The target was flavin reductase from Micromonosporaceae: MTRPHAPRRPHTPMRPSFRCRSCGAEWPCSPARLALLQLYEQDRPGLMIYLAAQLTRALQDLPTVHPTLLAGRIVYWVPRRPAP

The starting binder was an antibody Fv, numbered sequentially along each chain: VH: EVQLVESGGGLVQPGGSLRLSCAASGFSLDNASINWVRQAPGKGLEWVGEIFSLLGIVTTHYAESVKGRFTISRDDSKNSLYLQMNSLKTEDTAVYYCARIPIPSEGITDPREYMGPWGQGTTVTVSS VL: DIVMTQTPLSLSVTPGQPASISCKSSQSFSSKSDEAGFNWVLQKPGQSPQRLIYEVSKRDSGVPDRFSGSGSGTDFTLKISRVEAEDVGVYYCMQFRSRVTFGQGTKLEIK

All structures and shifts in binding described here were predicted by computation, not observed in experiments.

Round 1 made the change light S31T in CDR-L1, where the serine only grazed target E26. Predicted binding was essentially unchanged, and the starting design remained the running best. The threonine rested against E26, plausibly through its extra methyl group, while heavy I101 lost contact with target H66.

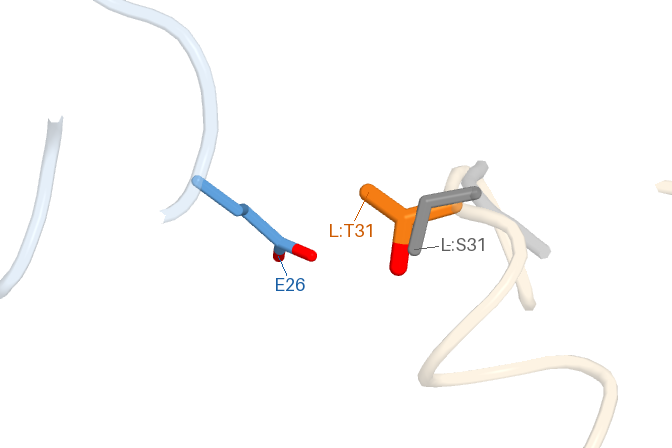
Light S31T beside target E26, with the old side chain in gray, the new one in orange and the target in blue. Only one of the repeated predictions is pictured each time, with dashes for its possible hydrogen bonds; some don't hold up in repeat predictions, and the text doesn't count them.

Round 2 tested heavy F52V in CDR-H2. The phenylalanine lay against P67, T68 and A71 on a target helix. Computed binding held about level, and the change was not kept. Valine reached only P67, and its neighbors rearranged: heavy L54, for example, traded target Y76 for P67. Light S31 also gained a hydrogen bond to target E26. Such adjustments may have compensated for the smaller nonpolar side chain.

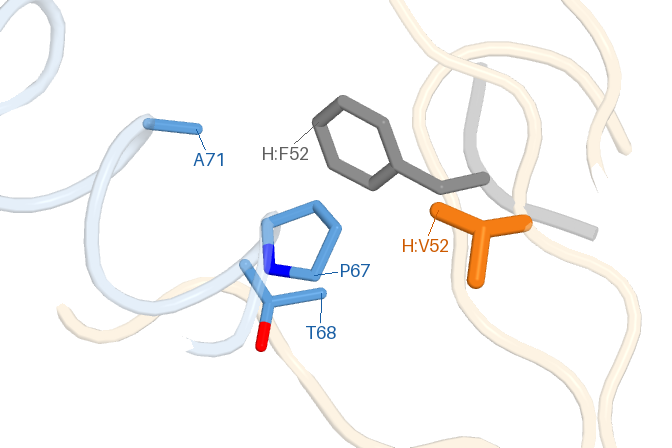
Heavy F52V with target P67, T68 and A71.

Round 3 combined heavy D30S + heavy S33A + light E35L. Heavy S33 brushed target H66 and T68, while the two acidic residues had no lasting contact with the target. The modelled interaction got stronger, and this variant became the running best. The alanine just reached T68, the other two positions stayed clear of the target, and heavy H61 lost contact with target P67. These contacts did not explain the gain, and no single change could be credited.

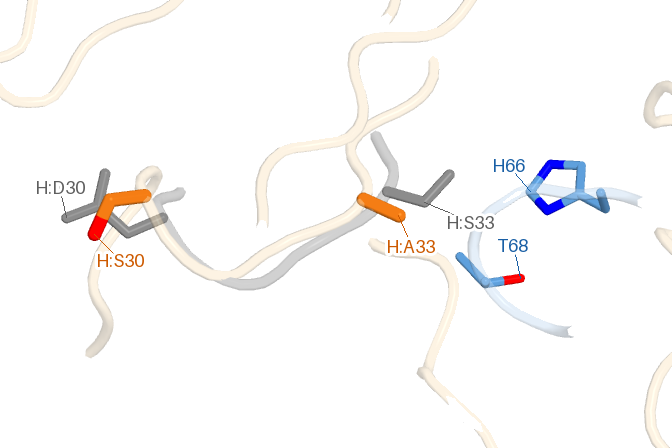
Heavy D30S + heavy S33A with target H66 and T68.

In round 4, heavy P102G replaced a CDR-H3 proline that made only glancing contact with target T68. Computed binding went down, so the proline stayed. Glycine made the same marginal contact. Because proline restricts the backbone and glycine frees it, the change may have loosened the loop that held heavy I101, I103 and P104 against the target.

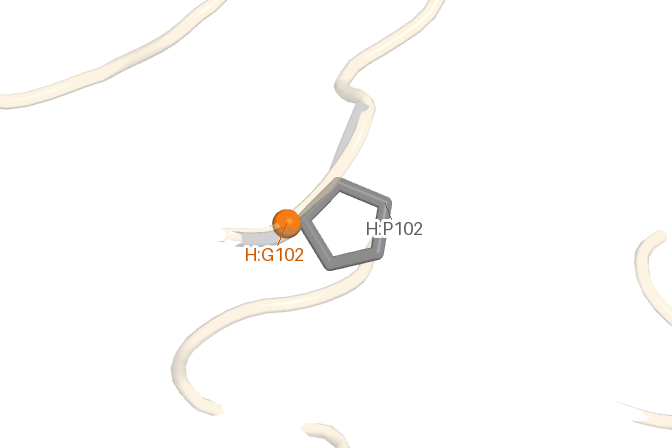
Heavy P102G in close-up.

Round 5 introduced heavy S105Y in the same loop. The serine touched target Y76 and formed a hydrogen bond to its backbone. The change was predicted to boost binding and was carried forward. Tyrosine gave up that hydrogen bond but lay against both Y76 and target R80. Reaching the arginine was the likely benefit, since aromatic rings pair well with its flat, positively charged end.

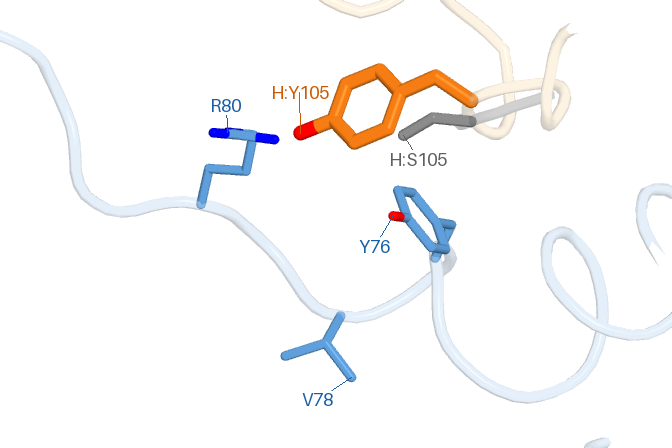
Heavy S105Y with target Y76, V78 and R80.

Round 6 brought together heavy E50R + light S33T + light R97Y. Heavy E50 sat against target H66 and hydrogen-bonded to it, light R97 shared a backbone-to-backbone hydrogen bond with the same histidine, and light S33 skimmed target L69. The set was strongly disfavored by the calculation and was dropped. The antibody could not be placed reliably on the target, so no new contacts could be assigned. Swapping the histidine's acidic partner for a long, positive arginine was a plausible cause, but that change was never tested alone.

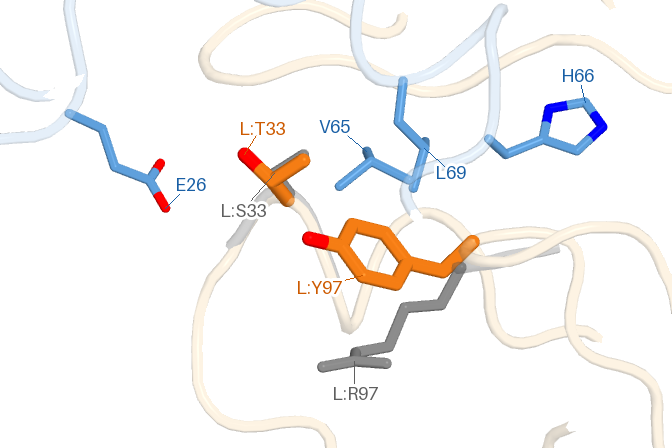
Light S33T + light R97Y, laid onto the earlier design's pose, with target E26, V65, H66 and L69.

Round 7 turned to heavy E113W, at a CDR-H3 glutamate that formed a salt bridge with target R80. Predicted binding was weaker, and the glutamate was retained. Tryptophan settled against target T68 and L69, while heavy P104 and light F96 both lost L69. A hydrogen bond from light S98 to target T64 also disappeared, although heavy E106 gained a backbone one with target Y76. The new contacts apparently could not repay the loss of the charge pair and the disturbance nearby.

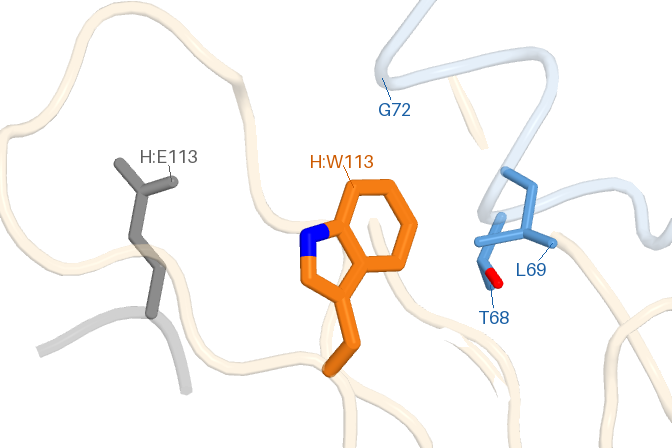
Heavy E113W with target T68, L69 and G72, the old binder laid onto the new pose.

Round 8 examined light S98L in CDR-L3, where the serine hydrogen-bonded to the backbone of target T64. Computed binding went down sharply, and the running best stood. Leucine still touched T64, and light R97 gained contact with target L69, but the hydrogen bond was gone. This stretch of target loop probably needed a small polar partner for its backbone, a role that a hydrocarbon side chain cannot fill.

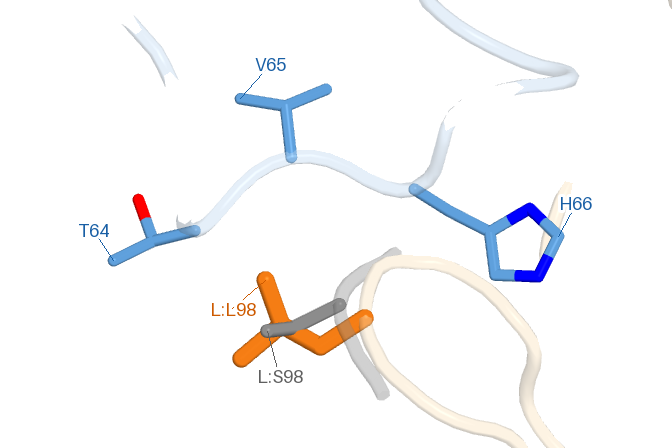
Light S98L with target T64, V65 and H66.

In round 9, heavy I103W enlarged a CDR-H3 residue nestled against target T68, A71 and Y76. The modelled interaction got much weaker, so isoleucine stayed. Tryptophan touched the same residues and heavy L54 gained A71, but heavy Y105 lost target R80 and light S98 lost its hydrogen bond to target T64. The bulky rings may have pushed other parts of the interface out of register.

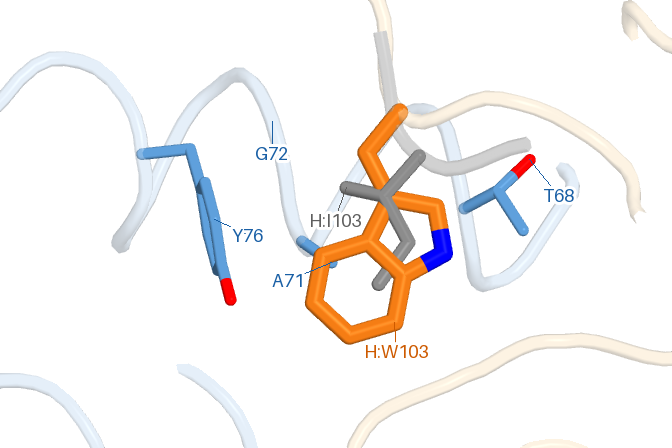
Heavy I103W with target T68, A71, G72 and Y76.

Round 10 tested heavy T59E + heavy I103L + heavy Y105R. The threonine lay at the fringe of target L59 and P67, the isoleucine met target T68, A71 and Y76, and the tyrosine met target Y76 and R80. Predicted binding was far weaker, and none of the changes was kept. No dependable bound arrangement emerged. An arginine facing R80, a charge beside a nonpolar patch and altered branching at heavy 103 could each have contributed, but their effects could not be separated.

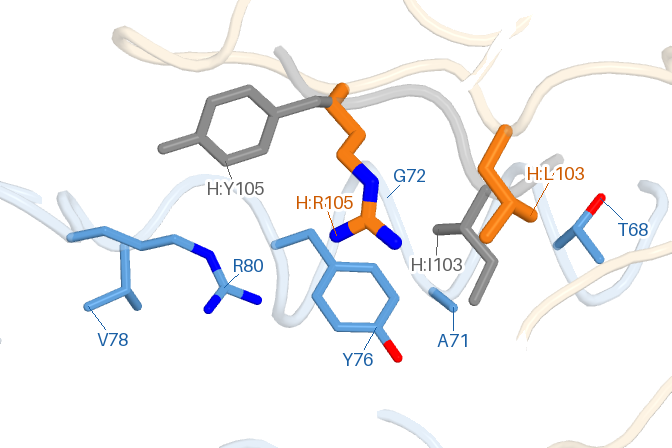
Heavy I103L + heavy Y105R with target T68, A71, G72, Y76, V78 and R80.

Round 11 made the change heavy L55I in CDR-H2, where leucine leaned on target A52 and V75. It was predicted to diminish binding greatly and was discarded. Isoleucine kept both partners, so the contacts alone did not account for the drop. It branches closer to the backbone than leucine does, and that shape may have fitted poorly despite the identical composition.

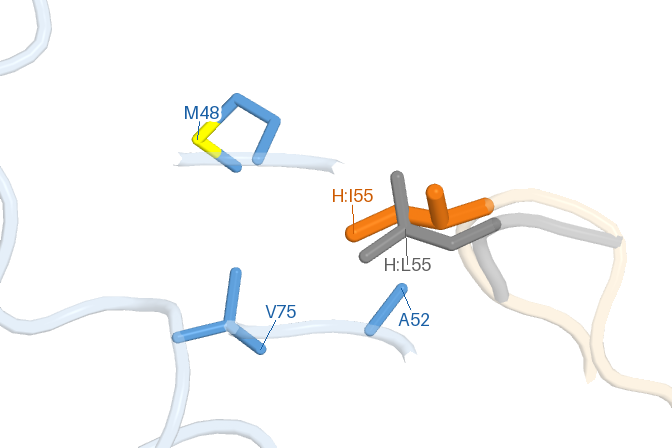
Heavy L55I with target M48, A52 and V75.

Round 12 tried heavy Y105D, replacing the tyrosine that lay against target Y76 and R80. The calculation showed no clear preference, and tyrosine remained. Aspartate kept Y76 and formed a salt bridge with R80. Heavy E106 gained a backbone hydrogen bond with Y76 and contact with target W77, while heavy P104 lost target T68. A negative charge and an aromatic ring thus seemed to be comparable ways of engaging the arginine.

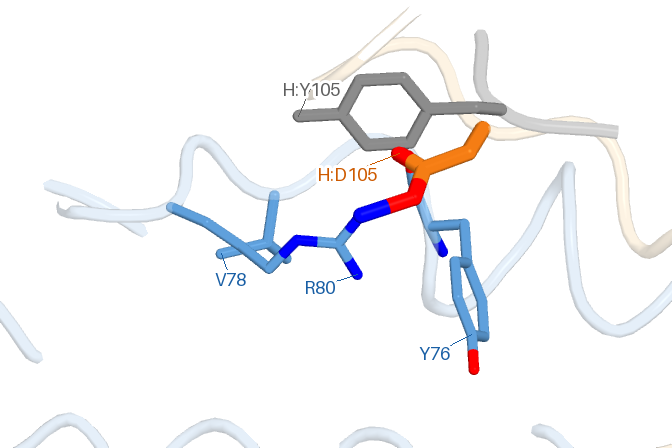
Heavy Y105D with target Y76, V78 and R80.

With heavy F52N, round 13 revisited the phenylalanine covering target P67, T68 and A71. Computed binding went down steeply, and the change was rejected. The model could not settle on a trustworthy placement for the antibody. Since valine had been tolerated here, albeit in an earlier design, asparagine's polarity was a likelier problem than its small size.

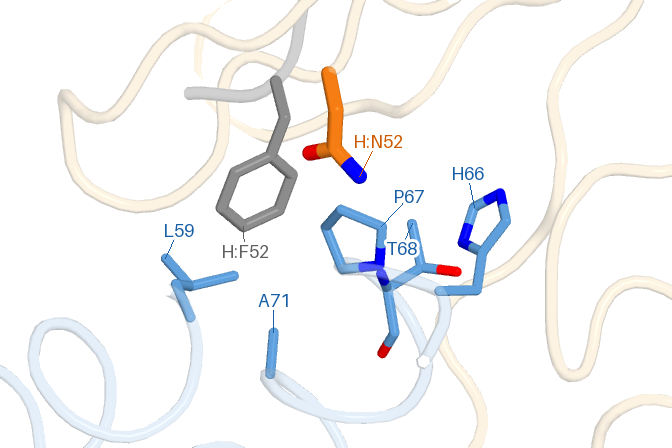
Heavy F52N with target L59, H66, P67, T68 and A71.

Round 14 introduced heavy L29V at a CDR-H1 leucine with no persistent target contact. Predicted binding was much weaker, so leucine was kept. Valine also stayed off the target, yet the antibody shifted its position. Heavy F52 traded target A71 for H66, heavy L54 moved from target Y76 to P67 and A71, and heavy L55 lost target A52. The leucine probably supported the binding loops from within the antibody.

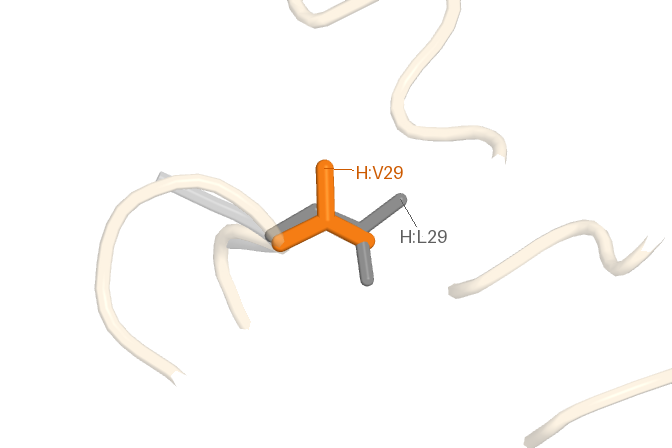
Heavy L29V, with the old binder laid onto the new pose.

In round 15, heavy G116A added a methyl group to a CDR-H3 residue that had no regular contact with the target. Computed binding went up, making this variant the running best. Alanine did not engage the target either, but heavy Y105 gained a hydrogen bond to target R80. The less flexible residue may have steadied the loop in a useful conformation.

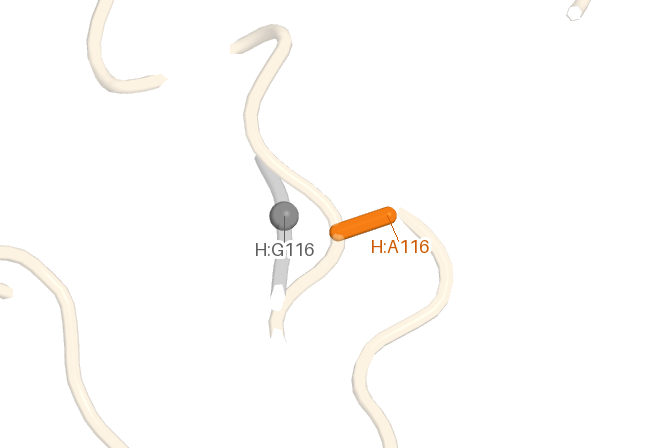
Heavy G116A in close-up.

Round 16 tested light A36M in CDR-L1, where alanine lightly touched target L69. The modelled interaction stayed about as strong, and the running best was unchanged. Methionine also only grazed L69, suggesting that its extra length found little to grip.

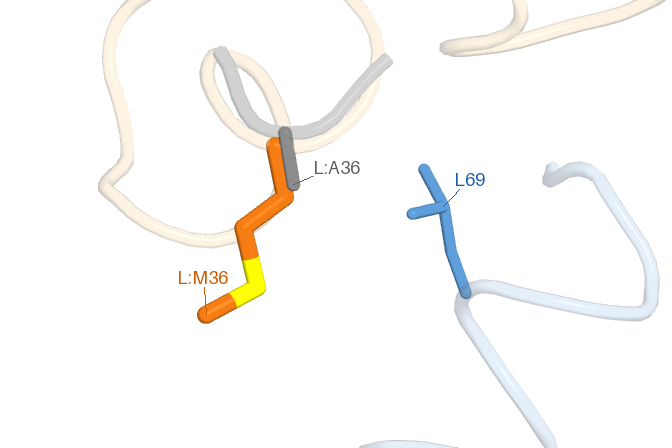
Light A36M with target L69.

The best design overall came from round 15 and carried heavy D30S + heavy S33A + heavy S105Y + heavy G116A + light E35L. Its predicted binding was far stronger than that of the start, and its interface was modelled with confidence.

Its sequence was: VH: EVQLVESGGGLVQPGGSLRLSCAASGFSLSNAAINWVRQAPGKGLEWVGEIFSLLGIVTTHYAESVKGRFTISRDDSKNSLYLQMNSLKTEDTAVYYCARIPIPYEGITDPREYMAPWGQGTTVTVSS VL: DIVMTQTPLSLSVTPGQPASISCKSSQSFSSKSDLAGFNWVLQKPGQSPQRLIYEVSKRDSGVPDRFSGSGSGTDFTLKISRVEAEDVGVYYCMQFRSRVTFGQGTKLEIK

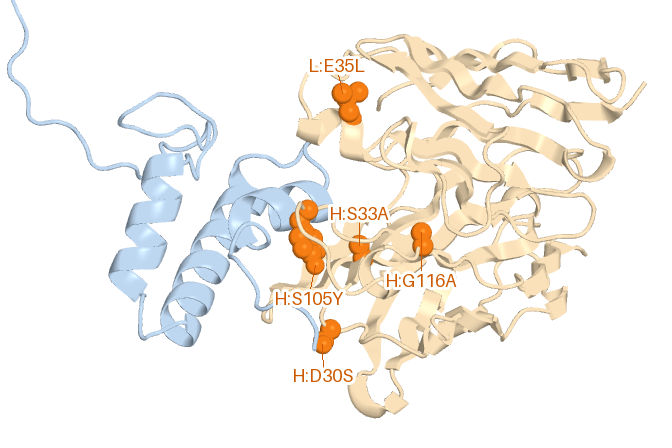
The whole final complex, with the target in pale blue, the binder in pale orange and the side chains that differ from the start as orange spheres.

The predictions favored a binder that covered the target's helices with well-fitted nonpolar side chains. Heavy F52, I101, I103 and P104, together with light F96, surrounded the target stretch from H66 to A71, while heavy L54, L55 and I57 covered target A52, L55, V75 and Y76. Heavy 52 accepted phenylalanine or valine, heavy 55 preferred leucine to isoleucine, and heavy 103 preferred isoleucine to tryptophan.

Around that core, the calculation favored specific polar partners: glutamate at heavy 113 and tyrosine or aspartate at heavy 105 for target R80, and serine at light 98 for the backbone of target T64. Heavy E50 and the backbone of light R97 held target H66, although neither position was varied alone. Behind the interface, it favored heavy L29, P102 and A116, probably for loop support. The changes to avoid, by these predictions, were those that put a polar side chain into the nonpolar core, crowded or reshaped that core, traded the polar contacts of heavy 113 or light 98 for hydrophobic bulk, or loosened the loops.